# Side-chain changes in a minibinder against a YgiT-type zinc finger protein

The target was a YgiT-type zinc finger domain-containing protein from Bacillota, possibly a single domain of it.

Target sequence: MKCMKCHNTLHSETGEFSMAINGKSIKVINAPVLHCKNCNSVIISDEVKEKAKEFSKVYLYPDNTLDYAECEAGTIMSVMNLLL

Starting binder sequence: NELEKARRQIKKALVLGFLDLFIEISSNKFERYSKAGNTEIASFAASELSGYISLKSALEKIEDPSEETLRSVFKSVFDLYNSFYEKKKAAQQ

Structure prediction before any mutation:
């Protein structure tokens, strides 16, 4: 995937971002982000935003922080439980 | 029989991998919330970390665990993961 501004390749990294859900500011940590090393811009895919919105319905810490990697690991663990 | 043993070893490795992952997550939570002064969340993270470390140690000592043992250890990881959220919900009241 290429940066819309400079057309350089975006790099997938682990990072943080904030989003508003129902008027609340939610901090999402340990999430996959796209980074343009030329522009130093960070882009969050629509898929990650939608998943974070769904995870936020159940998995928020009291400080409105959401650990994206933890939530994905929990989802995979539920699938593995059916196989074990 | 050798195929069944290999499958159990793969499952053992997968369960230990999940334990390593959740140990890392809980350790990072403990550090983050300890530095932020949130002792309640830090205490939950420490309790989780202790539980995952105990399960990992127990499973590592079993060279060739049965399918039942693997399922039981994995269920314990899943239950421990979910218990943290239940304790956080109760504390928010």
């Amino acid at each position: 995937m290429k940066c819309m501004k400079c057309h350089n390749t975006l790099h997938s990294e682990t990072g943080e971002f904030s989003m508003a859900i129902n008027g609340k500011s939610i901090k999402v940590i340990n999430a996959p982000v796209l980074h343009c090393k030329n522009c130093n811009s960070v882009i969050i895919s629509d898929e990650v935003k939608e998943k974070a919105k769904e995870f936020s319905k159940v998995y928020l810490y009291p400080d409105n922080t959401l650990d994206y990697a933890e939530c994905e690991a929990g989802t995979i663990m539920s699938v593995m439980n059916l196989l074990l | 029989n050798e195929l069944e043993k290999a499958r159990r070893q793969i499952k053992k490795a997968l369960v230990l991998g999940f334990l390593d992952l959740f140990i890392e997550i809980s350790s990072n939570k403990f550090e983050r919330y300890s530095k932020a002064g949130n002792t309640e969340i830090a205490s939950f993270a420490a309790s989780e970390l202790s539980g995952y470390i105990s399960l990992k140690s127990a499973l590592e000592k079993i060279e060739d665990p049965s399918e039942e043992t693997l399922r039981s250890v994995f269920k314990s990881v899943f239950d421990l993961y979910n218990s943290f959220y239940e304790k956080k919900k109760a504390a928010q009241q």

Nothing was measured in the lab: every structure was computed, and every effect was judged from the predicted interface.

## Step 1: Y33K

Y33K, in the binder's first helix, left predicted affinity about the same. The tyrosine had rested against target Y61 and D63 and formed a hydrogen bond with D63. Lysine gave up that packing and made a salt bridge to the same aspartate, while binder R32 lost its bridge to target E16. Gains and losses may have cancelled, and the starting design remained the parent sequence.

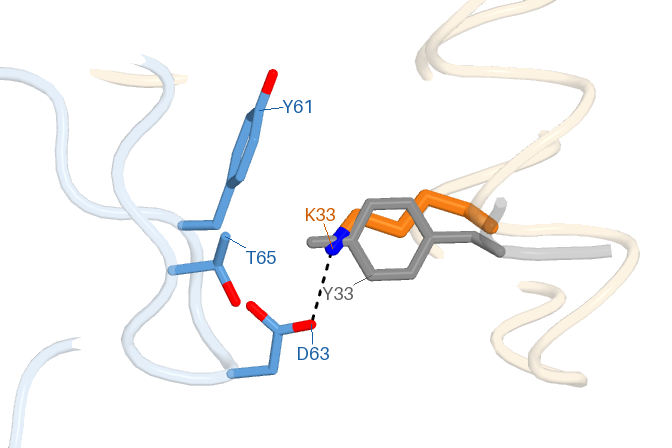
Binder change Y33K beside target Y61, D63 and T65, with the old side chain in gray, the new one in orange and target residues in blue. Here and below, any dashes link polar atoms that lie close in one sampled model; the text goes by what most predictions agree on, which may be fewer bonds.

## Step 2: F18M

Predicted affinity held steady with F18M, which was not kept. From the first helix, the phenylalanine had covered a hydrophobic patch of target I76, M77 and M80. Methionine still reached M77 and M80, and binder L21 picked up target A73. A flexible nonpolar side chain apparently served as well as the ring.

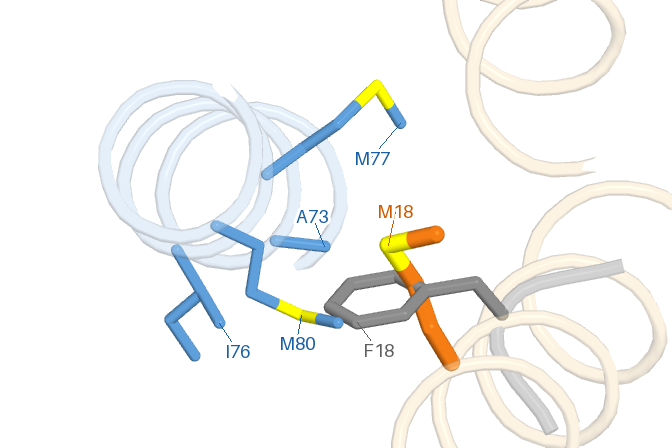
F18M with target A73, I76, M77 and M80.

## Step 3: Y85K

In the binder's third helix, Y85K made no appreciable difference to predicted affinity. Tyrosine had touched target Y59 and donated a hydrogen bond to target E70. Lysine both packed against Y59 and hydrogen-bonded to it, while binder F84 lost touch with target Y61. The new polar contact may have stood in for the old one. The parent sequence kept Y85.

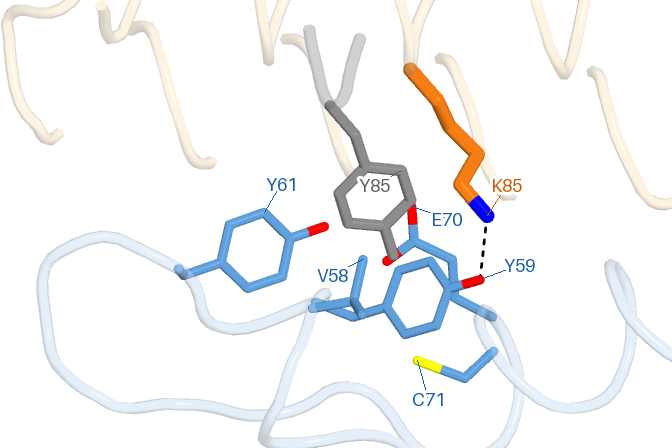
Y85K among target V58, Y59, Y61, E70 and C71.

## Step 4: F22W

F22W left predicted affinity essentially level. Phenylalanine at this first-helix position had met target A73 and M77, and the larger tryptophan extended to E70 and G74 as well. Covering more of the target helix brought no evident benefit, and the change was set aside.

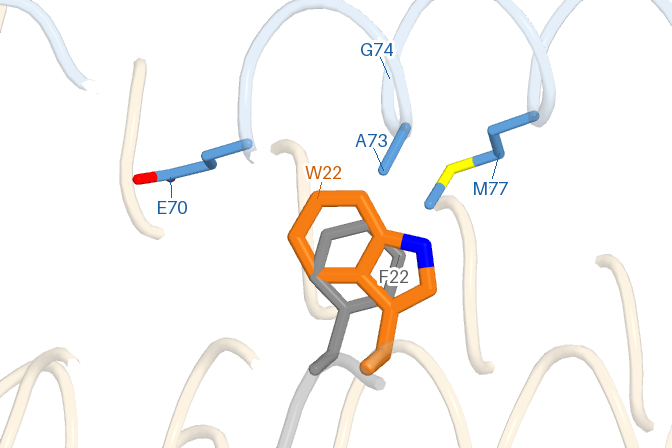
F22W facing target E70, A73, G74 and M77.

## Step 5: L14V

With L14V, also in the first helix, predicted affinity scarcely moved. Leucine had lain against target M80, which the shorter valine only grazed. That contact seemed dispensable, perhaps because binder F18 and F74 also covered M80. The parent sequence stayed as it was.

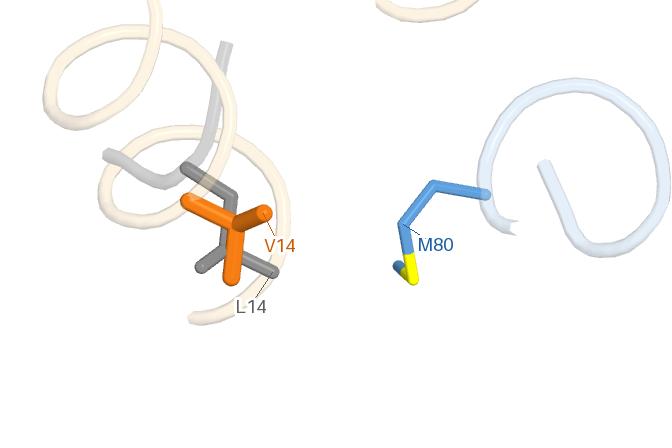
L14V next to target M80.

## Step 6: Y81R

Y81R, in the third helix, produced a large rise in predicted affinity. Tyrosine had packed against target E70, G74 and M77, but offered no charge to complement the glutamate. Arginine formed a salt bridge with E70 and also lay against target Y59, making a hydrogen bond to it. A long, positively charged hydrogen-bond donor probably suited this pairing of acid and aromatic ring better.

Contacts shifted elsewhere too. Binder R32 exchanged its salt bridge with target E16 for one with D63 and was no longer near the like-charged target K27. Binder K11 gained a hydrogen bond to the backbone of target L84, while binder K29 lost one to target Y61. These shifts may have contributed, and Y81R entered the parent sequence.

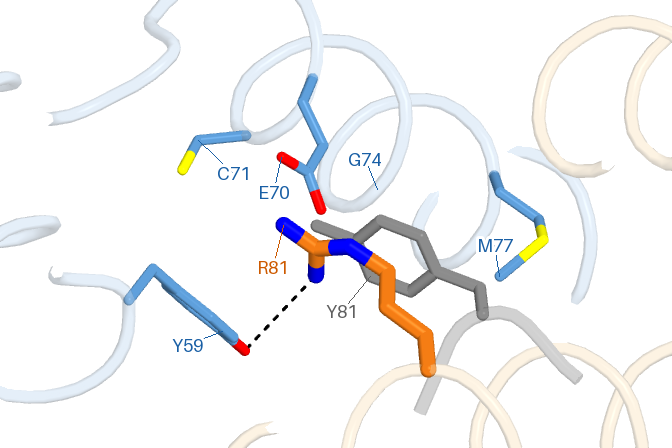
Y81R with target Y59, E70, C71, G74 and M77.

## Step 7: Y33F

Predicted affinity rose with Y33F. In the new parent sequence, the tyrosine had leaned on target Y61 and P62 without its earlier hydrogen bond to D63. Phenylalanine kept that packing and extended it to D63. A hydroxyl with no partner can be costly to take out of water, so a plain ring may have fitted this target loop better. The change was carried forward alongside Y81R.

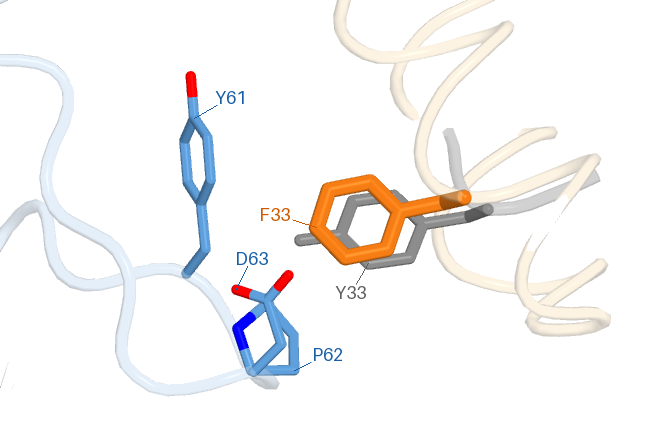
Y33F against target Y61, P62 and D63.

## Step 8: R32L

R32L caused predicted affinity to fall and was dropped. Reaching from the first helix, the arginine had formed a salt bridge with target D63 and had both touched and hydrogen-bonded to target T65. Leucine could make neither polar interaction and settled against target Y61, while binder F33 lost contact with D63. The new nonpolar contact was apparently too little compensation.

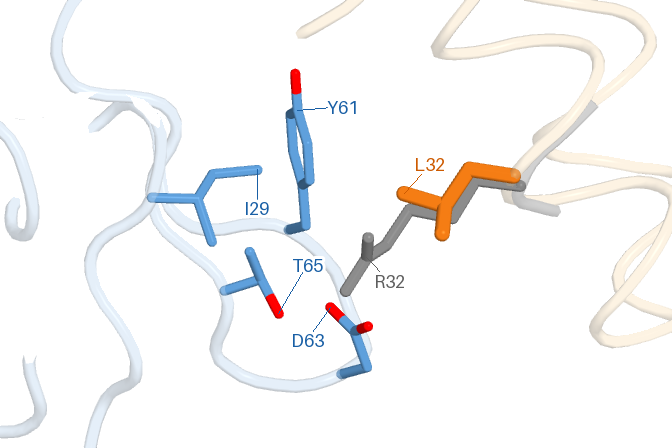
R32L near target I29, Y61, D63 and T65.

## Step 9: R32V

With R32V, predicted affinity fell steeply. Valine likewise gave up the interactions with target D63 and T65, and touched only target P62. It is shorter than leucine and, being branched at the beta carbon, less comfortable in a helix. Either property might account for the larger loss. The parent sequence retained R32.

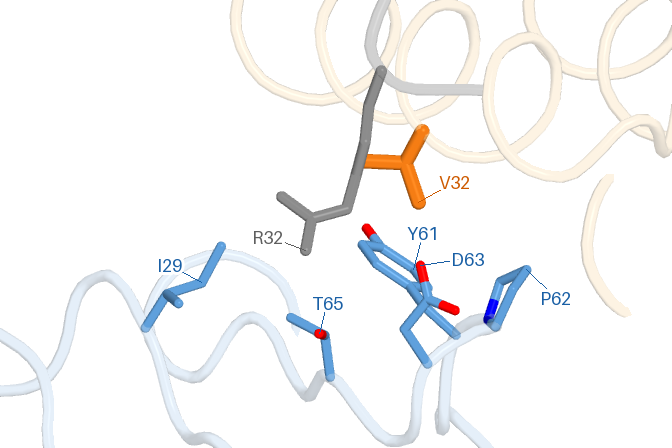
R32V with target I29, Y61, P62, D63 and T65.

## Step 10: F78S

The third-helix change F78S had little effect on predicted affinity. The ring had packed against the target's M77 and S78, whereas the small serine merely brushed M77. Other contacts were traded: binder L21 replaced F18 against target A73, and binder I41 replaced K29 against target Y61. The ring appeared unnecessary for the interface, but removing it offered no advantage, so it stayed.

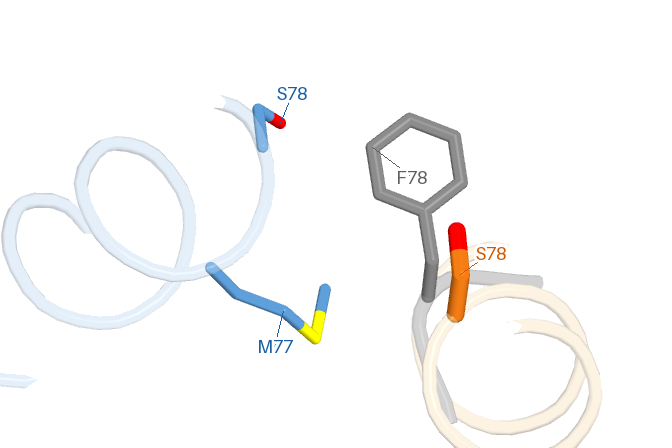
Binder change F78S beside the target's M77 and S78.

## Step 11: R81W

Predicted affinity fell when R81W was tried. Arginine had contacted target Y59, E70 and G74, with a salt bridge to E70. Tryptophan kept those neighbors and added target M77, but offered E70 only a neutral hydrogen bond. Binder Y85 also lost its own bond to that glutamate. With both tyrosine and tryptophan behind arginine, charge seemed to matter more here than aromatic surface, and R81 was retained.

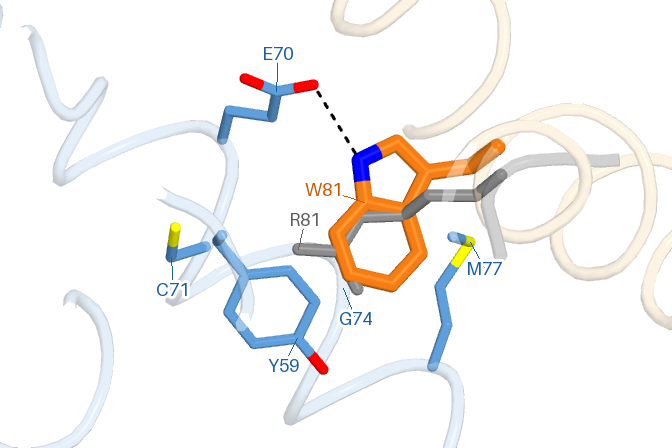
R81W among target Y59, E70, C71, G74 and M77.

## Step 12: Q92W

Q92W, near the binder's C-terminus, led to a fall in predicted affinity and was not adopted. Glutamine and tryptophan each made only glancing contact with target P62, so the contacts did not explain the loss.

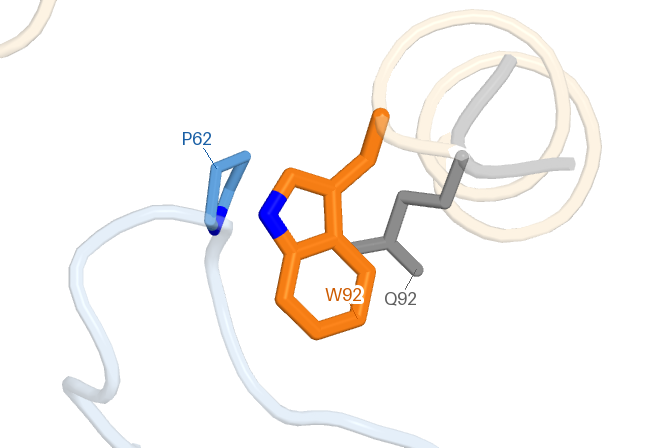
Q92W near target P62.

## Step 13: F74V

After F74V, predicted affinity stood about where it had. This third-helix phenylalanine had spanned target M77, M80, N81 and L84, while valine reached only M77 and N81. As at binder positions 14 and 78, a smaller side chain was tolerated, possibly because its neighbors still covered the patch. The parent sequence kept F74.

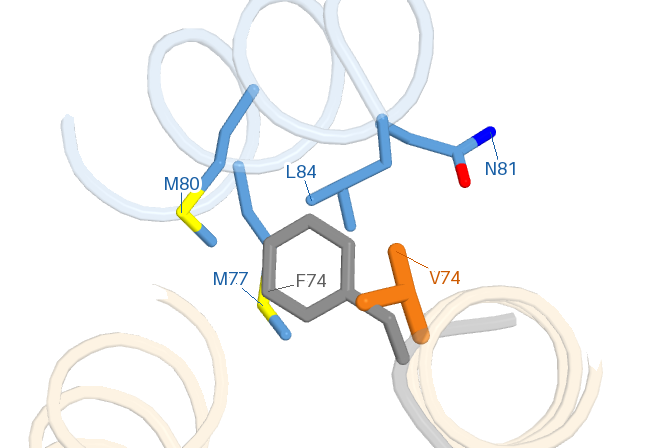
F74V facing target M77, M80, N81 and L84.

## Step 14: F33R

F33R brought a large fall in predicted affinity and was discarded. The ring's packing against target Y61, P62 and D63 gave way to a salt bridge with D63 and a hydrogen bond with T65. Those had been the partners of binder R32, which lost its own bridge to D63, so the adjacent arginines may have competed. Lysine had been tolerated at position 33 in step 1, but there it replaced tyrosine in a design whose R32 was not paired with D63.

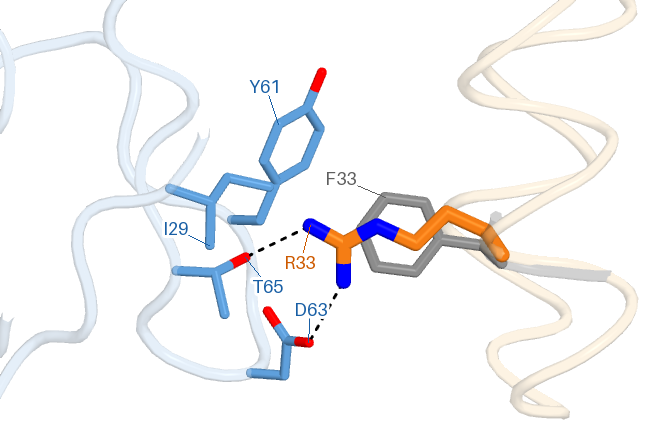
F33R with target I29, Y61, D63 and T65, the previous binder superimposed on the new pose.

## Step 15: R32E

Predicted affinity fell sharply with R32E, and the parent sequence was left alone. The variant could not be placed reliably on the target, so its contacts were unknown. Glutamate would put a negative charge where arginine had engaged target D63 and T65, making repulsion from the aspartate a plausible cause.

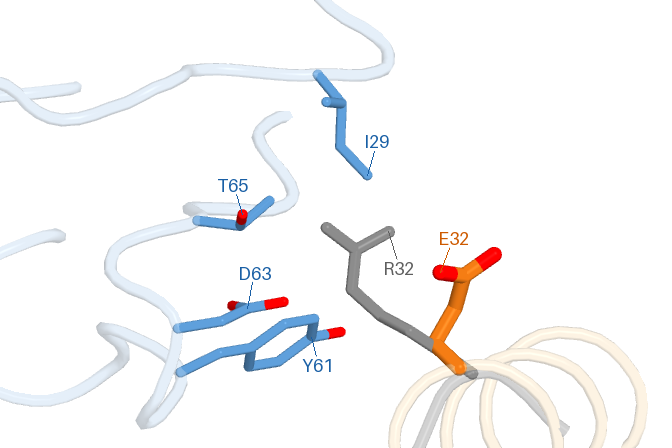
R32E with target I29, Y61, D63 and T65, the variant superimposed on the earlier design's pose.

## Step 16: F22M

F22M gave a rise in predicted affinity and joined the parent sequence. Phenylalanine had pressed against target A73 and M77, yet methionine hardly reached A73, so its own contacts did not explain the gain. Elsewhere, binder V15 met target L84, binder R32 met target I29, and binder I41 met target Y61. Meanwhile binder K29 lost its packing with Y61, and binder F33 drew away from target P62 and D63. The flexible side chain may have let the binder settle differently. Simple crowding seemed less likely, since the bulkier tryptophan had been tolerated in the starting design.

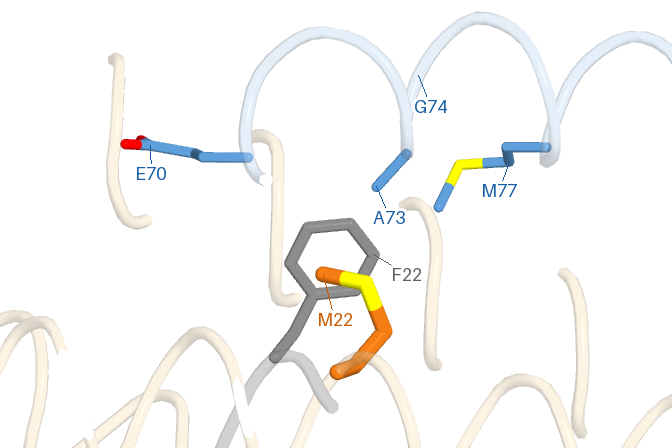
F22M beside target E70, A73, G74 and M77.

## The best design and what the predictions favored

The best design of the series carried F22M+Y33F+Y81R. Its predicted affinity was far above that of the start, and its interface was modelled with confidence.

Final binder sequence: NELEKARRQIKKALVLGFLDLMIEISSNKFERFSKAGNTEIASFAASELSGYISLKSALEKIEDPSEETLRSVFKSVFDLRNSFYEKKKAAQQ

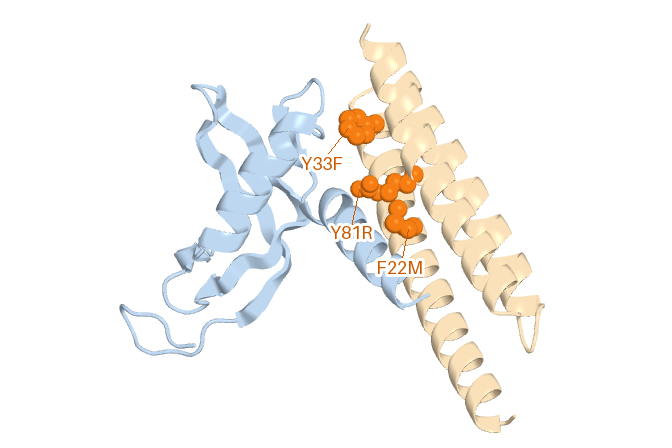
The whole final complex, with the target in pale blue, the binder in pale orange and the side chains that differ from the start as orange spheres.

The predictions favored arginine at binder positions 81 and 32, each near an acidic part of the target. R81 addressed target E70 and outperformed both aromatic alternatives. R32 addressed the region of target D63 and T65 and outperformed leucine, valine and glutamate. Their salt bridges did not appear in every model: in the final one, R81 hydrogen-bonded to the backbone of E70, while R32 bonded to T65 and lay against target I29. Reach and hydrogen bonding therefore probably counted along with charge.

Binder position 33 did best with a plain aromatic ring against target Y61, and position 22 with a flexible methionine near target A73. The hydrophobic stretch from target I76 to L84 was covered largely by binder V15, F18, F74 and F78. Smaller side chains at binder positions 14, 18, 74 and 78 were tolerated singly but were never combined, so some nonpolar cover may still be needed.

The predictions argued against nonpolar or acidic replacements for binder R32, a second arginine beside it at 33, an aromatic ring at 81 and tryptophan at 92. Overall, they favored well-placed arginines and a phenylalanine against the target loop over added bulk.